# Side-chain replacements in a minibinder for a nucleotidyltransferase domain

The target is a nucleotidyltransferase domain-containing protein from Rhodobacterales, possibly a single domain of it.

Target sequence: MASAKFVKDLLEDIRQLGCRVWLDGGWGVDALLRQQTRAHGDVDIVLEARCVGRVCDRLRSNGFAPAPTVDACDWNFVFAREHSERVDFHVVTFDATGRGIYGPPENGAFYPADAFTGQGSVGGVPVACMSATFQVANRVGYPLRPQDYHDLRALRSAFGICADARG

Starting design, a 79-residue minibinder: MIEKIMERLPRLNKPMHNLLRRMLKGLEASIEPGDSAEEILEKFEKQLEKYPEIREFFGERFLEKVREQIKKVIEEEEQ

Computed backbone of the complex, before any changes:
Amino acid sequence: MASAKFVKDLLEDIRQLGCRVWLDGGWGVDALLRQQTRAHGDVDIVLEARCVGRVCDRLRSNGFAPAPTVDACDWNFVFAREHSERVDFHVVTFDATGRGIYGPPENGAFYPADAFTGQGSVGGVPVACMSATFQVANRVGYPLRPQDYHDLRALRSAFGICADARG
Amino acid sequence: MIEKIMERLPRLNKPMHNLLRRMLKGLEASIEPGDSAEEILEKFEKQLEKYPEIREFFGERFLEKVREQIKKVIEEEEQ
Repeated sequence: MASAKFVKDLLEDIRQLGCRVWLDGGWGVDALLRQQTRAHGDVDIVLEARCVGRVCDRLRSNGFAPAPTVDACDWNFVFAREHSERVDFHVVTFDATGRGIYGPPENGAFYPADAFTGQGSVGGVPVACMSATFQVANRVGYPLRPQDYHDLRALRSAFGICADARG
Repeated sequence: MIEKIMERLPRLNKPMHNLLRRMLKGLEASIEPGDSAEEILEKFEKQLEKYPEIREFFGERFLEKVREQIKKVIEEEEQ
């Protein structure tokens, strides 16, 4: 279980390195809602490629190490410490229009610029997070897990966002 | 067919993966017996029209990779 204290301390450490970071995933949803609405197993972050070395070095000095995952790559990987503290990295490079190019540019995948506009809080501390529109859009696939339905209901209630499976 | 296509593409995050997979499930459901590779690729273009959000996450370089893998997987199944 990744606690609010852990998330808050992690994001503060990254910001102290002079790095921009956006909270994503289930913790990103609860940050937008400004309250923890459910338990979360890990912490998803979006981080600029130029900061990966610095952030990973800081995590190593705090006892984290790369965790093996089936499809780990240079732009999506996990660092973990003990069973409960897992950080899932998503690495981007911003282009001139503000899109987050995901991985190598030749792959041709990116986050839209408006995904990076979210503002929220964790443990009473302001944090940057992926936008509510992005979080709703990324949960339109099937099958959804129970936590995905929970997050969708909370986002729709708080922000009035409507998204369906056919878009 | 979908799993073979997905595993041959560059690593995606969960939302990109789920969105692409959902569109490909729509493609698979639209395939008819006797469809040629060209007919299936035409149906892929129609699926792109049903999922306008695809182009918010995937540029033409990525979509061209998807077309290539669709064609390769179909050709492998034709022997």

All structures and outcomes here are computed, so every statement about binding is a prediction, not a measurement.

Two stretches of the binder meet the target. In the first, Arg11 forms a salt bridge with target Asp71, Asn13 and Met16 lie against target Tyr102 and Tyr111, and Pro15 and Arg22 of helix 2 reach target Asn138 and Val140. In the second, binder Phe57 and Gly59 make backbone hydrogen bonds with target Phe110 and Gly108, while helix 5 rests on target Glu106 and Asn107. Each candidate is built on the best design so far and compared with it.

## 1. p.Phe58Tyr

Binder Phe58, in a loop, grazes target Gly108, Ala109 and Phe110. The replacement is predicted to destabilize the complex greatly, and no reliable binding mode emerges. The added hydroxyl may be hard to accommodate, though such light contacts do not explain the loss.

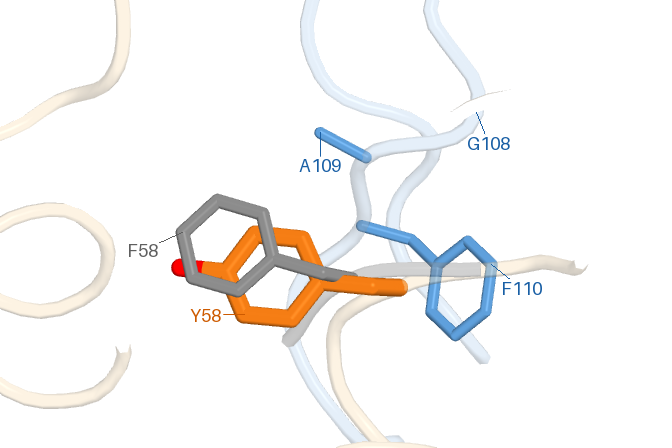
p.Phe58Tyr beside target Gly108, Ala109 and Phe110, with the old side chain gray, the new one orange and target residues blue. The close-ups each come from a single predicted structure, whose polar contacts are dashed; some don't hold up in repeat predictions, and the text doesn't count them.

## 2. p.Asn13Asp and p.Arg61Tyr

Binder loop residue Asn13 touches target Tyr102 and hydrogen-bonds to Tyr111; Arg61, in helix 5, lies against target Glu106. A large destabilization is predicted, with the binder's placement uncertain. Aspartate may put an unpaired charge among aromatic rings, and tyrosine removes a positive charge near a glutamate. Either could be responsible.

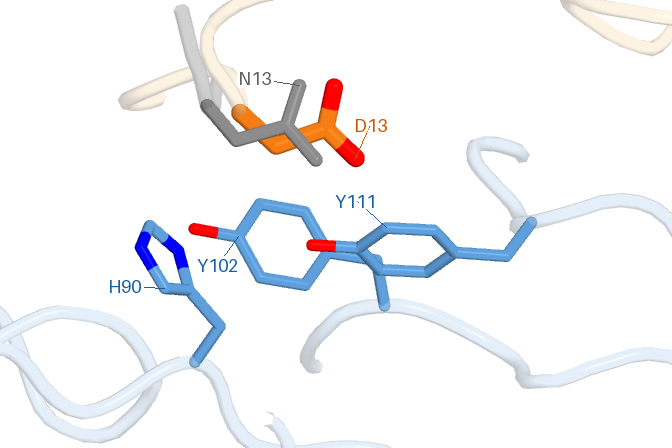
p.Asn13Asp laid onto the earlier design's pose, with target His90, Tyr102 and Tyr111.

## 3. p.Pro10Arg and p.Phe58Tyr

Binder loop residue Pro10 rests on target Asn107, and Phe58 skims target residues 108–110. Together the replacements are predicted to destabilize the complex severely, leaving no dependable pose. Tyr58 alone does likewise, so little can be said about Arg10.

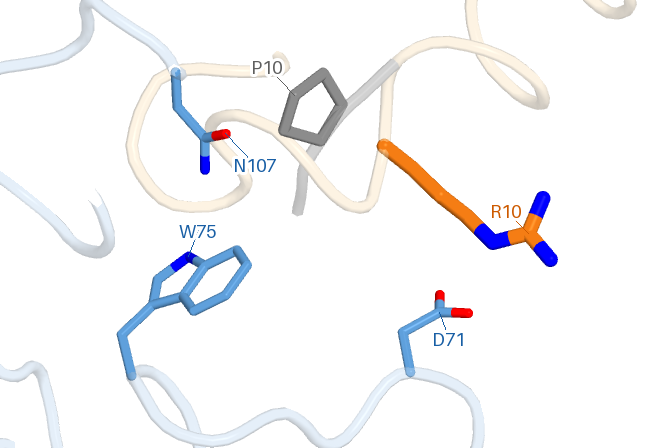
p.Pro10Arg laid onto the earlier design's pose, with target Asp71, Trp75 and Asn107.

## 4. p.Asn13Arg and p.Glu56Gln

Binder Asn13 contacts target Tyr102 and Tyr111, while Glu56 in helix 4 only brushes target Phe110 and Pro112. This candidate is predicted to destabilize the complex, and its pose is unresolved. The site may suit a small neutral amide better than a charged group, but neither replacement at position 13 is tested alone.

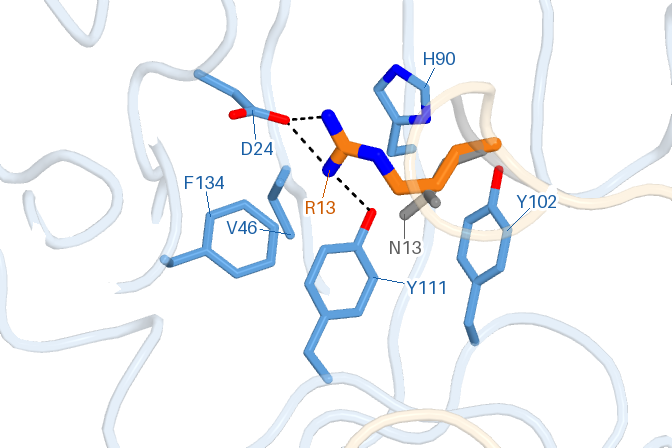
p.Asn13Arg with target Asp24, Val46, His90, Tyr102, Tyr111 and Phe134.

## 5. p.Phe57Arg

Binder Phe57, in helix 4, pairs its backbone with target Phe110 and packs against Pro112 and Phe134. Arginine is predicted to stabilize the complex greatly and is carried forward.

Arg57 keeps the backbone pairing and adds hydrogen bonds to target Asn138 and the Phe110 backbone. Binder Phe58 and Phe62 settle against target Ala109, and binder Lys65 trades packing on Asn107 for a bond to the Glu106 backbone. The guanidinium group probably satisfies polar partners that a phenyl ring cannot.

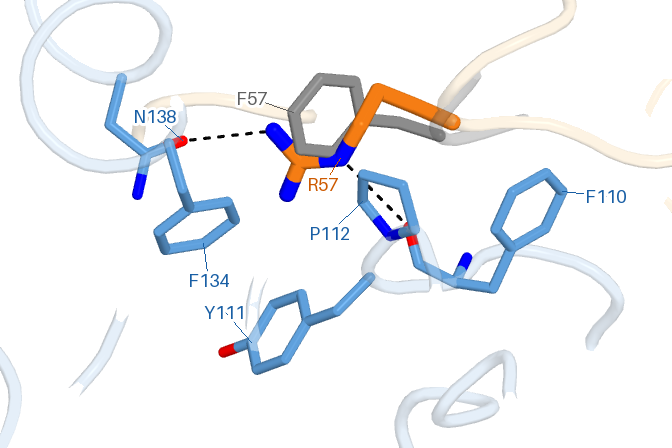
p.Phe57Arg with target Phe110, Tyr111, Pro112, Phe134 and Asn138.

## 6. p.Arg57Phe and p.Phe62Ile

Binder Arg57 bonds to target Phe110 and Asn138; Phe62, in helix 5, covers target Asn107, Gly108 and Ala109. The pair is predicted to destabilize the complex sharply, and no trustworthy pose remains. The reversion undoes the earlier gain, so any extra cost of trading a flat ring for branched isoleucine is unclear.

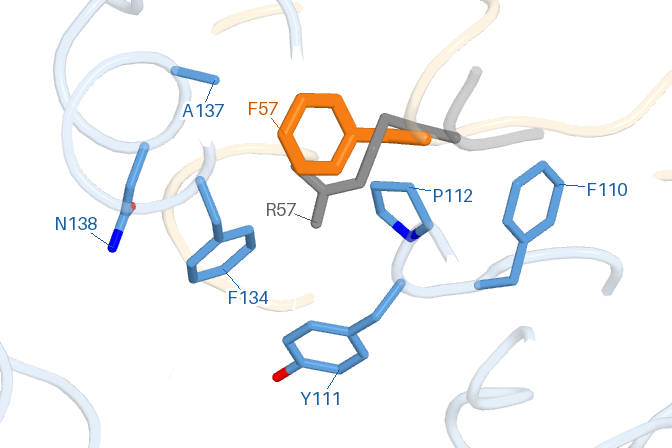
p.Arg57Phe with target Phe110, Tyr111, Pro112, Phe134, Ala137 and Asn138.

## 7. p.Arg57Ala and p.Phe58Tyr

Binder Arg57 links target Phe110 and Asn138, and Phe58 now leans on target Ala109. Predicted stability falls steeply, with no well-defined docking. Alanine cannot make side-chain hydrogen bonds, but Tyr58 may share the blame.

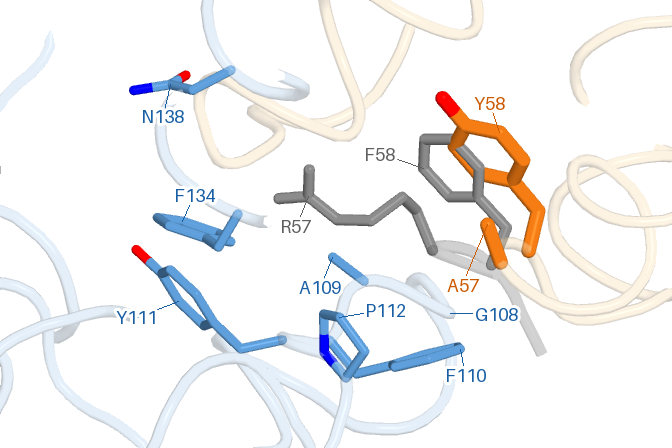
p.Arg57Ala and p.Phe58Tyr with target residues 108–112, Phe134 and Asn138.

## 8. p.Gly59Ser

Binder loop residue Gly59 shares a backbone hydrogen bond with target Gly108. Serine is predicted to stabilize the complex and joins Arg57 in the best design so far.

Ser59 retains that bond, adds another to the Gly108 backbone and packs against the same residue. Binder Lys65 also bonds to the target Asn107 backbone. A small hydroxyl seems well suited to the exposed main chain of a glycine.

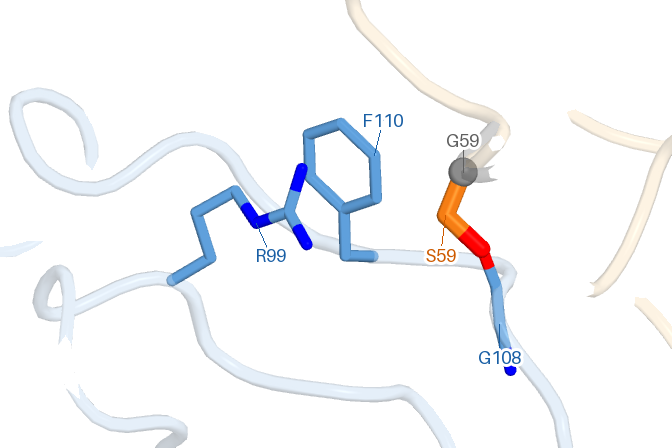
p.Gly59Ser with target Arg99, Gly108 and Phe110.

## 9. p.Lys14Met and p.Phe58Tyr

Binder Lys14, in helix 2, has no lasting target contact, and Phe58 touches target Ala109. The combination is predicted to destabilize the complex.

Met14 reaches target Asn76 and Tyr102, and Tyr58 stays on Ala109, but the binder shifts. Its Asn18 and Arg22 gain contacts around target Val140, while Arg11 loses Trp75 and Asn13 loses its packing on Tyr102. The new contacts apparently fail to repay those losses.

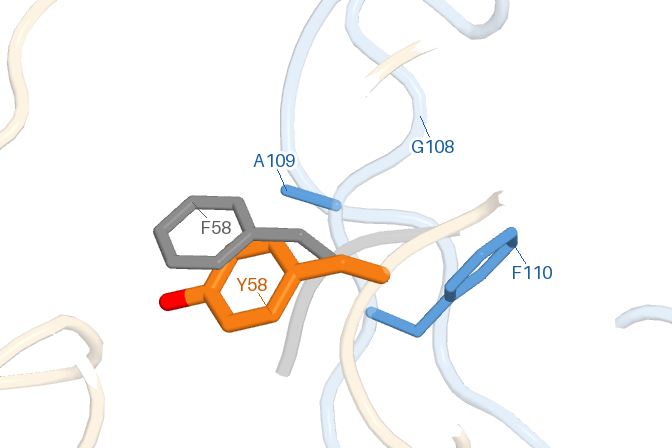
p.Phe58Tyr with target Gly108, Ala109 and Phe110.

## 10. p.Leu12Ile and p.Asn18Arg

Binder loop residue Leu12 lightly touches target Tyr102 and Ala109; Asn18, in helix 2, rests on target Tyr142. These replacements are predicted to stabilize the complex, and both are kept.

Ile12 remains peripheral. Arg18 bonds to the target Asn138 backbone and stretches along Gly141, Tyr142 and Leu144. Elsewhere, binder Phe62 and Lys65 pack on target Asn107, while Phe58 and Phe62 loosen from Ala109 and Arg57 drops its extra bond to Phe110. Arginine's reach is a plausible source of the gain, though this pair cannot establish that.

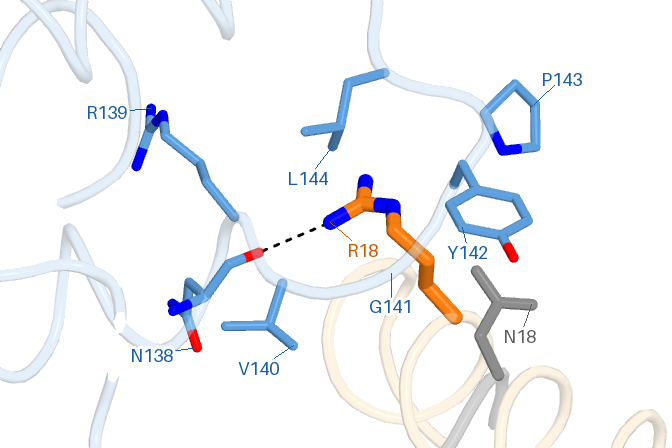
p.Asn18Arg with the target stretch from Asn138 to Leu144.

## 11. p.Pro15Asn and p.Phe58Trp

Binder Pro15, in helix 2, sits against target Asn138, and Phe58 again grazes target residues 108–110. The prediction is a strongly destabilized complex without a credible pose. Losing proline's rigidity or crowding the loop with tryptophan could each account for it.

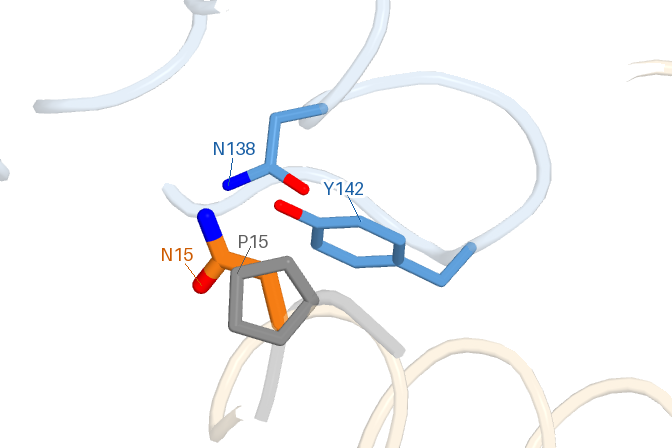
p.Pro15Asn with target Asn138 and Tyr142.

## 12. p.Arg57Tyr and p.Lys65Glu

Binder Arg57 bonds to target Phe110 and Asn138 and now packs on Pro112 and Phe134. Lys65, in helix 5, touches target Asn107. Replacing both is predicted to destabilize the complex heavily.

Tyr57 preserves the packing and backbone pairing but loses Asn138, and Glu65 makes no steady contact. Binder Arg18 also loses its Asn138 bond and sits near the like-charged target Arg145. Packing seems a poor substitute for these bonds, although an acid near target Glu106 may hurt too.

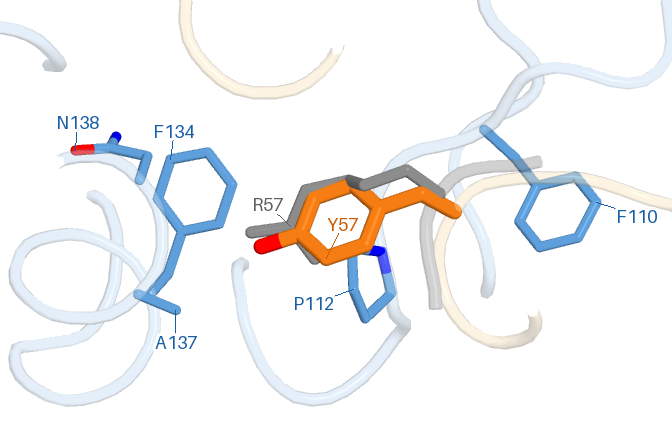
p.Arg57Tyr with target Phe110, Pro112, Phe134, Ala137 and Asn138.

## 13. p.Arg18Leu

Binder Arg18 bonds to the target Asn138 backbone and lies along Gly141, Tyr142 and Leu144. Leucine is predicted to destabilize the complex. It only brushes Tyr142, suggesting that a shorter, nonpolar side chain cannot serve this loop as well.

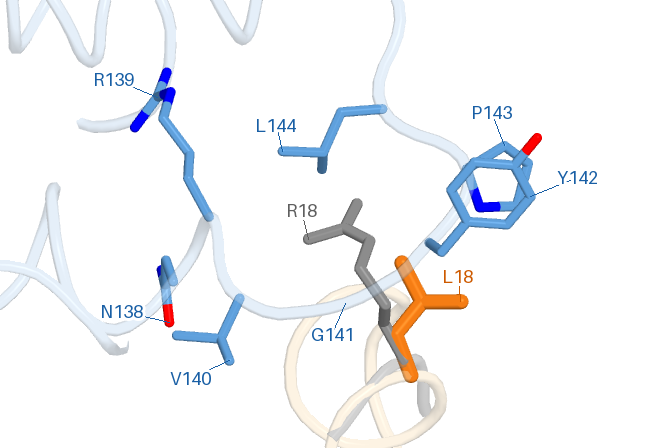
p.Arg18Leu with the target stretch from Asn138 to Leu144.

## 14. p.Arg18Ser

The same binder arginine, spanning target Asn138 to Leu144, becomes serine. Here the predicted destabilization is large. Ser18 touches Gly141 and Tyr142 but misses Asn138 and Leu144, and binder Lys14 lies near target Arg145. Reach again seems important, though serine's own contacts do not explain why it fares below leucine.

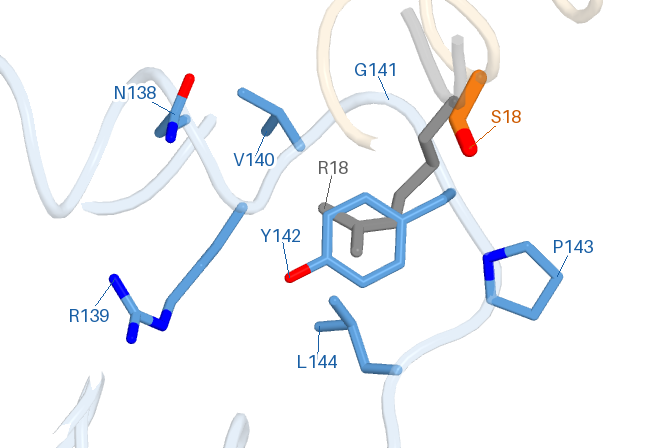
p.Arg18Ser with the target stretch from Asn138 to Leu144.

## 15. p.Arg11Ala and p.Arg61Glu

Binder loop residue Arg11 forms a salt bridge with target Asp71, packs on Cys73 and Trp75, and makes hydrogen bonds involving the backbone at Asp71 and Trp75. Arg61 rests on target Glu106. This candidate is predicted to destabilize the complex greatly.

Ala11 keeps only its packing on Trp75, and Glu61 disengages. Binder Met16 loses target Phe110 and Tyr111, and Arg18 loses Asn138. Both replacements remove a positive charge beside a target acid, so either may drive the loss.

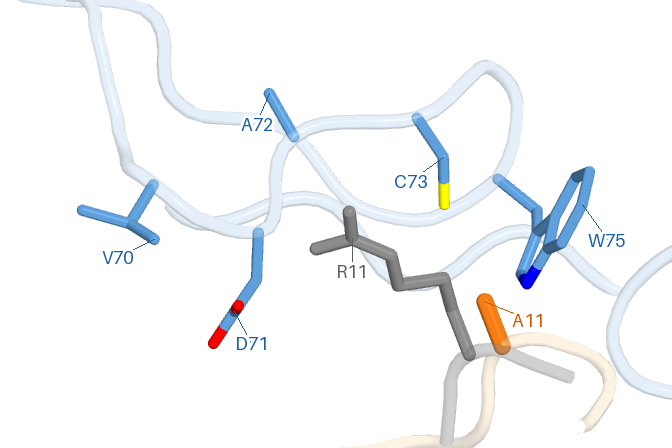
p.Arg11Ala with target Val70, Asp71, Ala72, Cys73 and Trp75.

## What the predictions favor

The best design overall is candidate 10, carrying p.Leu12Ile, p.Asn18Arg, p.Phe57Arg and p.Gly59Ser. Its complex is confidently modelled and predicted to be far more stable than the starting one.

Final sequence: MIEKIMERLPRINKPMHRLLRRMLKGLEASIEPGDSAEEILEKFEKQLEKYPEIRERFSERFLEKVREQIKKVIEEEEQ

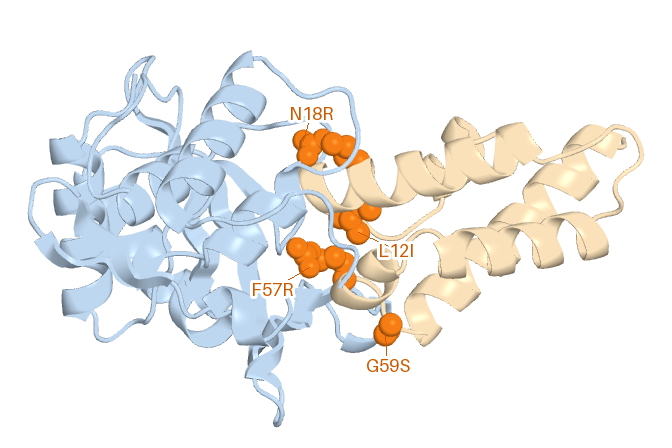
The whole final complex, with the target pale blue, the binder pale orange and side chains that differ from the start as orange spheres.

The predictions favor polar side chains that reach the target's backbone and Asn138. Single replacements support arginine at binder position 57, bridging target Phe110 and Asn138; serine at 59, against Gly108; and arginine at 18, along the Tyr142 loop.

With less direct evidence, they favor keeping binder Arg11 by target Asp71, Asn13 and Met16 on the aromatic patch around Tyr102 and Tyr111, and Pro15 on Asn138. The same holds for binder Arg61, Phe62 and Lys65 over target residues 106–108.

They disfavor tyrosine at binder position 58 and leucine or serine at 18, and rank phenylalanine well below arginine at 57. Tryptophan at 58, charges at 13 and acids at 61 or 65 also look unpromising, although these appear only in paired replacements.